# Side-chain replacements in a nanobody against Sm D2

The target was small nuclear ribonucleoprotein Sm D2 from Cyperoideae.

Target sequence: MEDDTNTKKEEEEFSTGPLSVLMMSVKNNTQVLINCRNNKKLLGRVRAFDRHCNMVLENVREMWTEVPKTGKGKKKALPVNKDRFISKMFLRGDSVIIVLRNPK

Starting nanobody, numbered sequentially like the target: QVQLVESGGGLVQAGGSLRLSCVVSGSISSILEMGWYRQAPGKQRELVAAIGRDGGAQYVDSVKGRFTISKDNAKKTVYLQMNSLKPEDTADYFCNLLRLRGRIEEVWGQGTQVTVSS

Backbone model:
């Protein structure tokens, strides 16, 4: 009885609350762009999530920029954009700063 | 190539407001996200706000309710309206964009200084 009521309340919260961005990704199979701590960004689809913003992501492009350290060498290093593909990953909710919809 | 030019920084009293502007030179097609970051002396650059292709905006907790990000595609400009400014908002503010053109590209502006005095 109460378990059914709690599930209904969670669905309503996910449909209208701040996690609706994740719910829409799950329902519509659309991408989100996630800004993570450590200045990495993830472009991917949400397969599943919970109320703490922990999520399973699929077909993820992880993106970041590196500035190589100037070692004992004589040349200044230029910033380099990096990315990699991750077919499926778990993301802890405490790593998430913001999530943007990226339909299409 | 794409370049970003920020303006609108300056000195303001606590409780005051500033509006930052970031003008994009070049094509704005294929942009995934534009955003504002800030860097205080001795600290890492941190995300403040971002706006996606559909105009959806998101904010870090420390600025929610005080800052508003918006864009004007006709002017190729993204804005950050900063209200109720606090001394802890003092930083160099940078405009950023992320686009996908065969590969992912992140572009940064030069920054504009915001100083909030008590």
């Amino acid at each position: 009885m109460e378990d059914d009521t709690n599930t209904k309340k969670e669905e309503e919260e996910f449909s209208t609350g701040p996690l609706s961005v994740l719910m829409m990704s799950v329902k519509n199979n659309t991408q989100v762009l996630i800004n993570c701590r450590n200045n990495k960004k993830l472009l991917g689809r949400v397969r599943a999530f919970d109320r703490h913003c922990n999520m399973v992501l699929e077909n993820v492009r992880e993106m970041w920029t590196e500035v190589p350290k100037t070692g004992k060498g004589k040349k200044k290093a230029l910033p380099v954009n990096k990315d990699r593909f991750i077919s499926k990953m778990f993301l802890r909710g405490d790593s998430v700063i913001i999530v943007l919809r990226n339909p299409k | 190539q794409v370049q970003l030019v920020e303006s609108g920084g300056g000195l303001v009293q606590a409780g005051g407001s500033l509006r930052l502007s970031c003008v994009v030179s070049g094509s704005i097609s294929s942009i995934l996200e534009m955003g504002w970051y800030r860097q205080a002396p001795g600290k890492q650059r941190e995300l403040v706000a971002a706006i996606g292709r559909d105009g959806g905006a998101q904010y870090v907790d420390s600025v929610k309710g005080r800052f508003t990000i918006s864009k004007d595609n006709a002017k190729k400009t993204v804005y950050l309206q900063m209200n109720s400014l606090k001394p802890e908002d003092t930083a160099d503010y940078f405009c950023n964009l992320l686009r996908l053109r065969g590969r992912i590209e992140e572009v940064w502006g030069q920054g504009t200084q915001v100083t909030v005095s008590s």

Every structure and binding outcome described here came from computation rather than experiment.

## Trial 1: E33D, G56D, L98Y and I104L

With E33D in CDR1, G56D in CDR2, and L98Y and I104L in CDR3, predicted affinity fell far below that of the starting design, which remained the incumbent. Originally, binder E33 formed a salt bridge with target K41 and a hydrogen bond to N35, while binder L98 and I104 shared target M63. The variant had no reliable pose. A shorter acid or bulkier ring might have disturbed this arrangement, but the four replacements could not be separated.

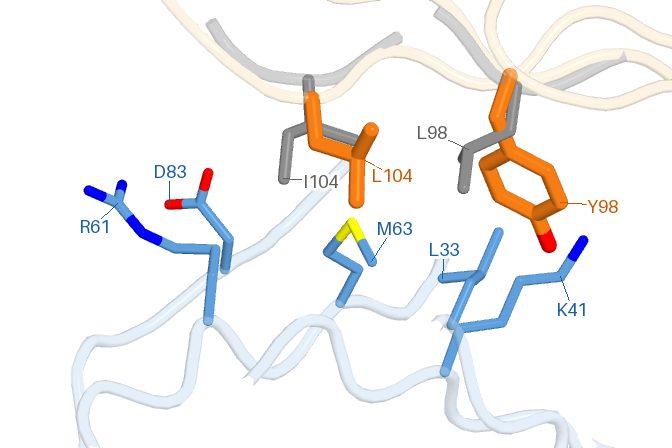
I104L and L98Y overlaid on the earlier pose, with old side chains gray, new ones orange, and target L33, K41, R61 and M63 blue. In every panel, a dashed line is a polar contact in that particular model; the text counts only contacts that most of the models share.

## Trial 2: L32Y and I51V

Pairing L32Y in CDR1 with I51V in CDR2 was predicted to diminish binding severely. Binder L32 had only grazed target L33, L43 and N102, and binder I51 had brushed target L100. Such light contacts did not explain why the variant could not be placed with confidence.

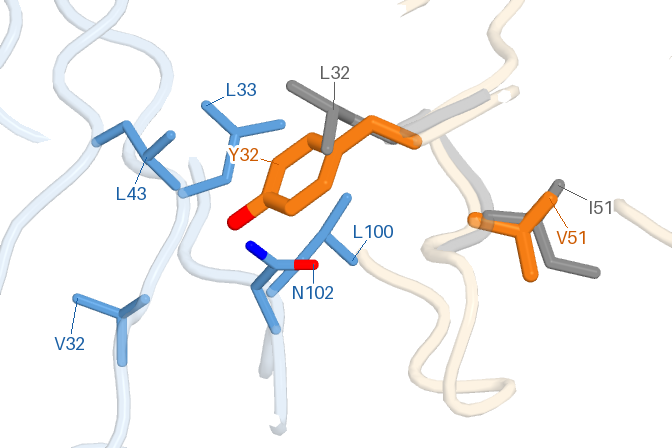
L32Y and I51V overlaid on the earlier pose, near target L33, L43, L100 and N102.

## Trial 3: I51M

The CDR2 replacement I51M was expected to give a stronger binder and became the incumbent. Methionine, like isoleucine, made only glancing contact with target L100, although binder I104 gained packing against target N81. The flexible, unbranched side chain may have let the nanobody settle differently, but the local contacts offered no clear explanation.

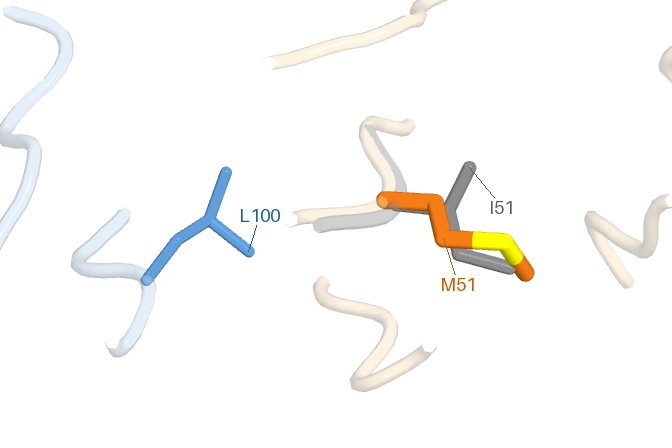
I51M beside target L100.

## Trial 4: Q58Y

Q58Y, in CDR2, made the modelled interface deteriorate sharply and was dropped. Glutamine had lain against target I98 and L100, whereas the tyrosine variant found no convincing pose. An aromatic ring can suit such hydrophobic neighbors, so the difficulty may have been fitting it into this particular binding arrangement.

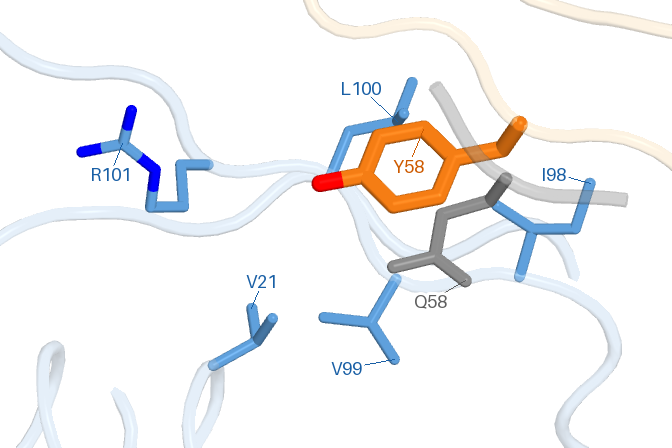
Q58Y with target I98, V99, L100 and R101.

## Trial 5: L32I, E33Q, Q58Y and R99I

Predicted affinity rose greatly with L32I and E33Q in CDR1, Q58Y in CDR2 and R99I in CDR3, and all four entered the incumbent. The pose shifted, and binder Y58 packed on the target strand at I97 and I98. Binder Q33 kept the hydrogen bond to target N35 but gave up the K41 salt bridge. Binder I32 touched the target lightly, and position 99 had no steady contact before or after.

Elsewhere, the backbone of binder R45 gained a hydrogen bond to target N39, and binder R53 gained one to the backbone of target K104, while binder D54 lost its salt bridge to target R101. Since Q58Y alone had fared badly, its partners presumably allowed a pose that accommodated the ring.

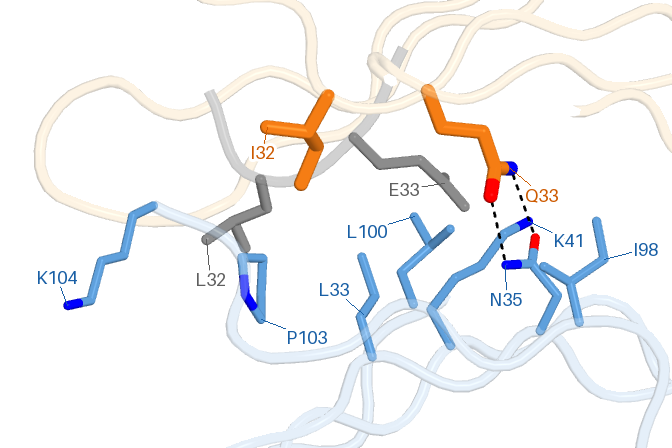
E33Q and L32I among target L33, N35, K41, L100 and P103.

## Trial 6: I32F, L98R, L100G and I104P

The variant carrying I32F in CDR1 and L98R, L100G and I104P in CDR3 was predicted to bind far more weakly. In the incumbent, binder L98 packed on target K41, binder L100 on target K104, and binder I104 on target L33, L43, M63 and P103. No dependable pose emerged. Glycine and proline could have altered the loop's shape as well as its packing.

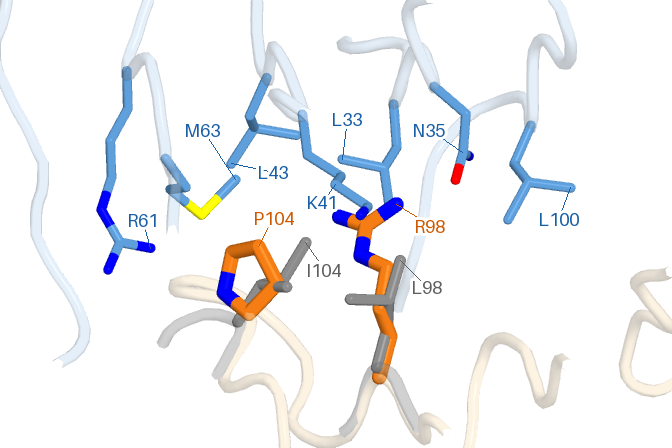
I104P and L98R overlaid on the earlier pose, near target L33, K41, L43 and M63.

## Trial 7: A50V, Y58R, R103G and E106S

Combining A50V and Y58R in CDR2 with R103G and E106S in CDR3 lowered predicted affinity drastically. The nanobody adopted a different pose, with binder S106 against target R47. Gone were the ring packing at binder position 58 and two salt bridges, binder R103 to target D83 and binder E106 to target K41. Losing several anchors together probably left little to specify the former pose.

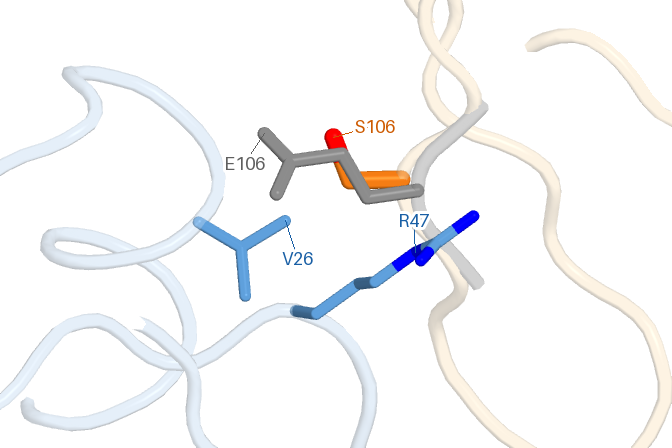
E106S with target V26 and R47, the old binder overlaid on the new pose.

## Trial 8: Q33Y, A50M, R53Q and I104E

A much weaker binder was expected from Q33Y in CDR1, A50M and R53Q in CDR2, and I104E in CDR3. In a shifted pose, binder M50 packed on target N35 and I98, but the hydrogen bonds from binder positions 33 and 53 disappeared. Binder E104 retained only target L43 of isoleucine's four packing partners, plausibly because a carboxylate suited that nonpolar patch poorly.

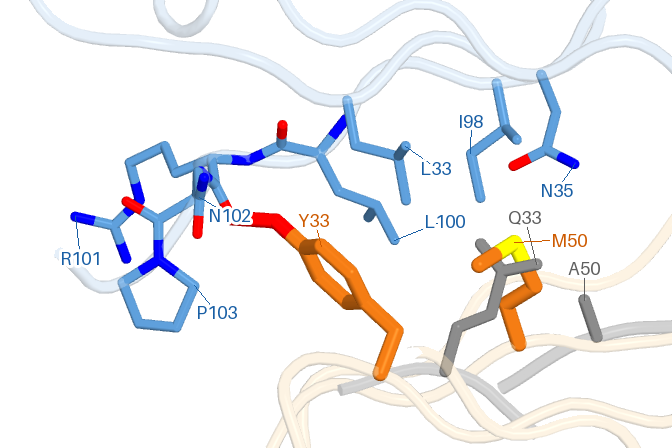
Q33Y and A50M near target L33, N35, I98 and L100.

## Trial 9: Q33L and I104V

The modelled interface deteriorated badly with Q33L in CDR1 and I104V in CDR3, and the pose became uncertain. Leucine could not supply glutamine's hydrogen bond to target N35, and valine offered one carbon fewer to the patch around target L43 and M63. Either loss might have been responsible.

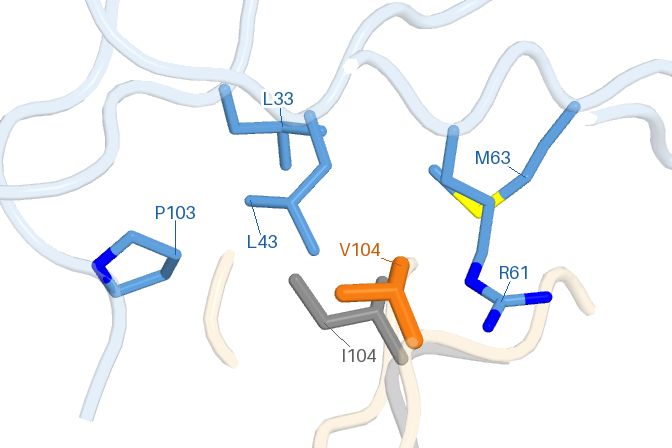
I104V with target L33, L43, M63 and P103.

## Trial 10: L98D and I104M

Two CDR3 replacements, L98D and I104M, were predicted to diminish binding greatly. Binder D98 added a salt bridge to target K41, and binder M104 kept most of isoleucine's packing, losing only target P103. However, the hydrogen bonds from binder Y37 to target K41 and from binder R53 to the target backbone vanished. The new charge pair may simply have displaced an existing interaction with the lysine.

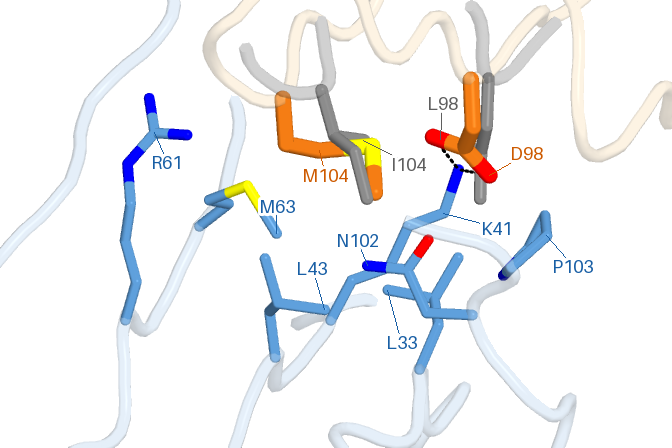
I104M and L98D near target L33, K41, L43 and M63.

## Trial 11: I104N

With I104N alone in CDR3, the nanobody was predicted to bind more weakly. The pose shifted, and asparagine left target L33, L43 and P103, kept M63, and formed hydrogen bonds along target W64 and N81 to D83. These polar contacts apparently did not repay the lost hydrophobic burial.

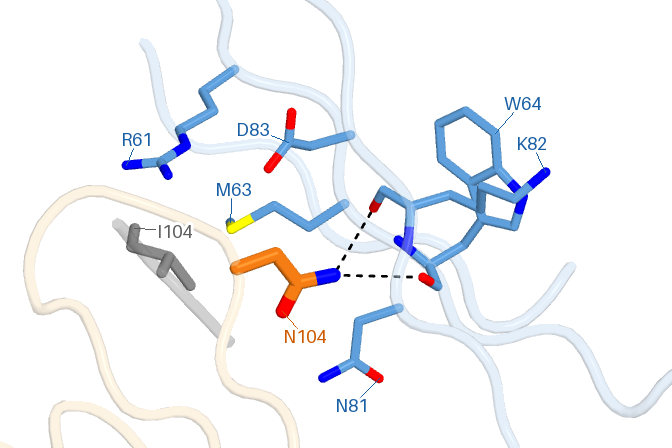
I104N with target M63, W64, N81, K82 and D83, the old binder overlaid on the new pose.

## Trial 12: R103Y

Predicted affinity fell with the CDR3 replacement R103Y. Arginine had formed a salt bridge with target D83 while lying near the like charge of target R61, and tyrosine made no lasting contact. The attraction therefore seemed to be worth more than relief from the repulsion.

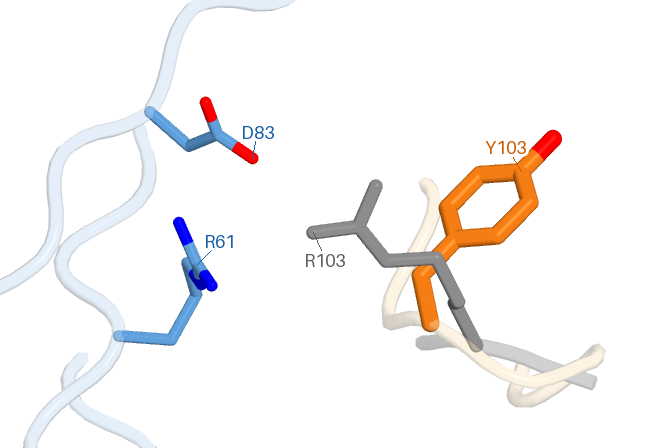
R103Y beside target R61 and D83.

## Trial 13: Y58F and E106Q

Y58F in CDR2 together with E106Q in CDR3 was expected to make a far weaker binder. No trustworthy pose was found. Binder E106 had paired with target K41 and hydrogen-bonded to T65, and an amide could not preserve the salt bridge. That was a plausible cause, although the missing tyrosine hydroxyl could not be excluded.

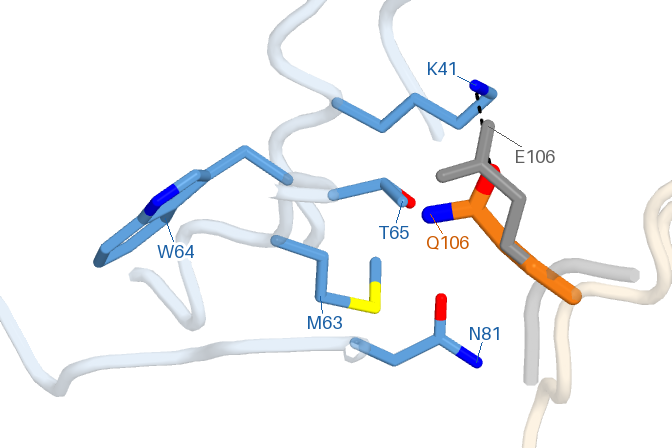
E106Q with target K41, T65 and N81.

## Trial 14: S29L and G52A

The modelled interface improved with S29L in CDR1 and G52A in CDR2, and both joined the incumbent. Binder position 29 stayed clear of the target, while the new methyl of binder A52 just reached target L100. Binder I32 gained packing on target P103, and binder I104 lost it on target L33. Alanine may have stiffened CDR2, but these small contact changes did not establish which replacement helped.

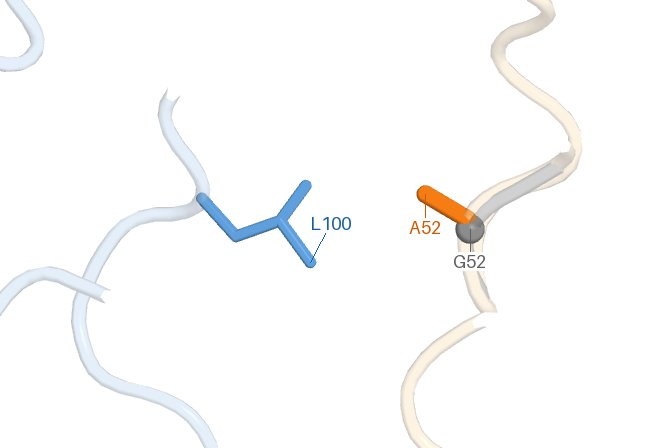
G52A beside target L100.

## Trial 15: S30I and Y58T

The nanobody was predicted to bind much more weakly with S30I in CDR1 and Y58T in CDR2. Binder position 30 made no steady contact in either form. Threonine reached target I98 but not I97, and in the shifted pose binder I104 lost target L43 and P103. A smaller side chain at 58 may thus have had consequences as far away as CDR3.

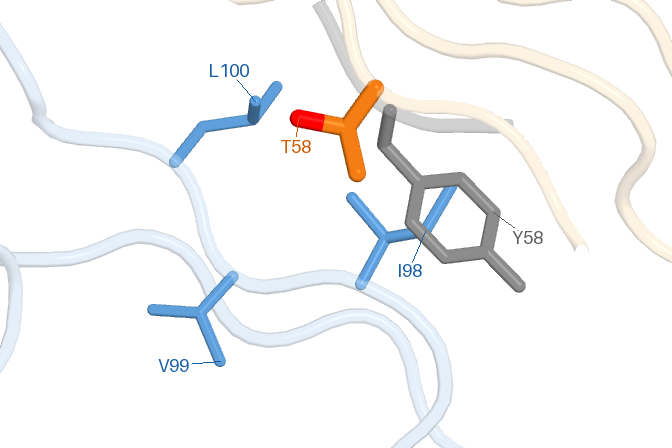
Y58T with target I98, V99 and L100, the old binder overlaid on the new pose.

## Trial 16: I32L and Y58H

I32L in CDR1 and Y58H in CDR2 brought a steep fall in predicted affinity. The pose shifted, binder position 32 lost its packing on target P103, and binder H58 lay on target I98 and L100 instead of I97 and I98. As with threonine, losing target I97 accompanied a poorer prediction, though neither variant isolated position 58.

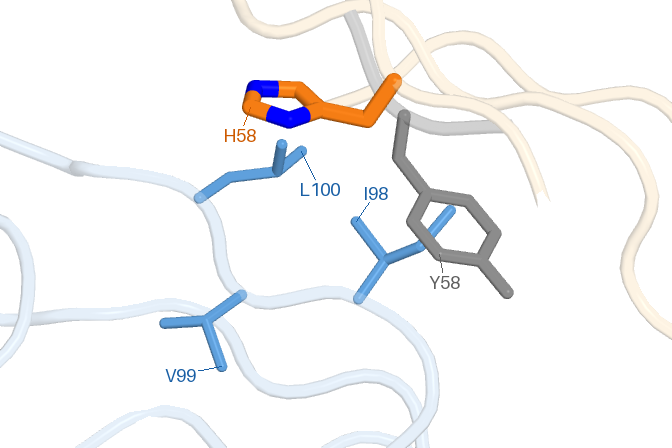
Y58H with target I98, V99 and L100, the old binder overlaid on the new pose.

## Trial 17: S30H and L98F

Introducing S30H in CDR1 and L98F in CDR3 was predicted to diminish binding substantially, and left the pose unresolved. Binder S30 had no stable target contact, whereas binder L98 rested on target K41. Crowding by the phenyl ring was therefore the more obvious suspect, though unproven.

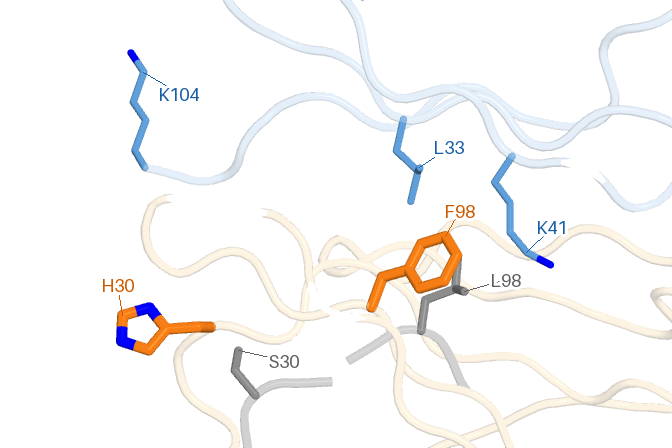
L98F and S30H with target L33, K41 and K104.

## Trial 18: L98R

L98R on its own in CDR3 was expected to yield a far weaker binder. The nanobody took a different pose, with arginine packing on target V26 and hydrogen-bonding to the backbone of target R47. Where leucine had lain against target K41, a positive charge would probably have been repelled.

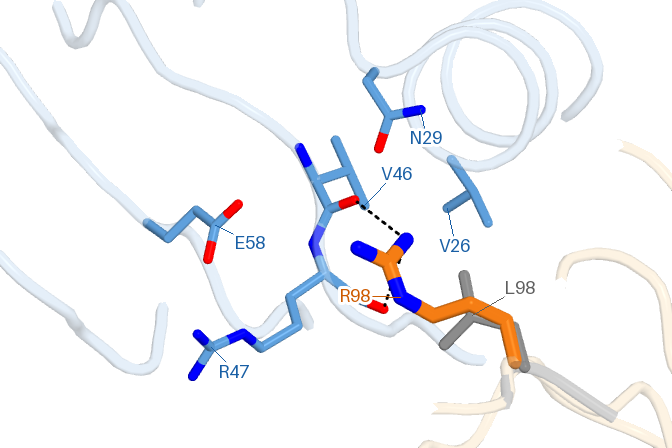
L98R with target V26 and R47, the old binder overlaid on the new pose.

## What the predictions favored

The best design was the incumbent from trial 14, carrying S29L, L32I, E33Q, I51M, G52A, Q58Y and R99I. Its modelled interface was confident, and it was predicted to bind far more tightly than the start.

Final sequence: QVQLVESGGGLVQAGGSLRLSCVVSGSILSIIQMGWYRQAPGKQRELVAAMARDGGAYYVDSVKGRFTISKDNAKKTVYLQMNSLKPEDTADYFCNLLILRGRIEEVWGQGTQVTVSS

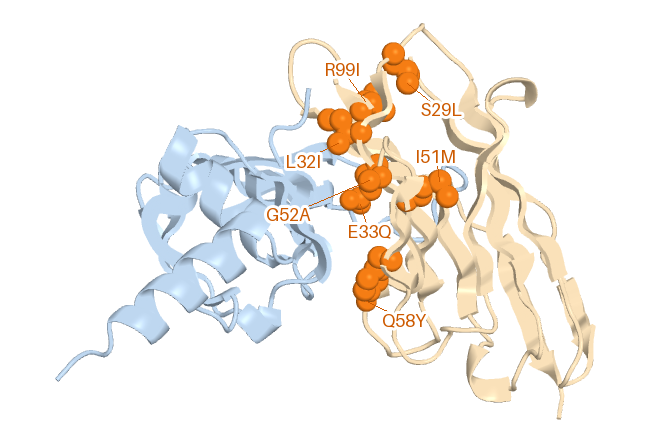
The final complex, with the target pale blue, the binder pale orange and side chains that differ from the start as orange spheres.

The predictions favored a specific set of partners around target K41: an acid at binder 106, a hydrogen bond from framework Y37, and leucine at binder 98. Every variant with a charged or aromatic residue at 98 fared much worse, although only arginine was tested alone.

Two hydrophobic patches also carried the modelled interface. Target L43, M63 and P103 were best served by isoleucine at binder 104, with binder I32 adding to the packing on P103. Target I97 and I98 took tyrosine at binder 58, but only once accompanying replacements were present. Around these patches, the preferred design used binder Q33 to hydrogen-bond to target N35, binder R53 to reach the target backbone, and binder R103 to pair with target D83. Binder M51 was favored despite making little contact.

The changes to avoid, on these predictions, were polar residues at binder 104, smaller side chains at 58, a positive charge beside target K41, and removal of the charge at binder 103 or, less certainly, 106.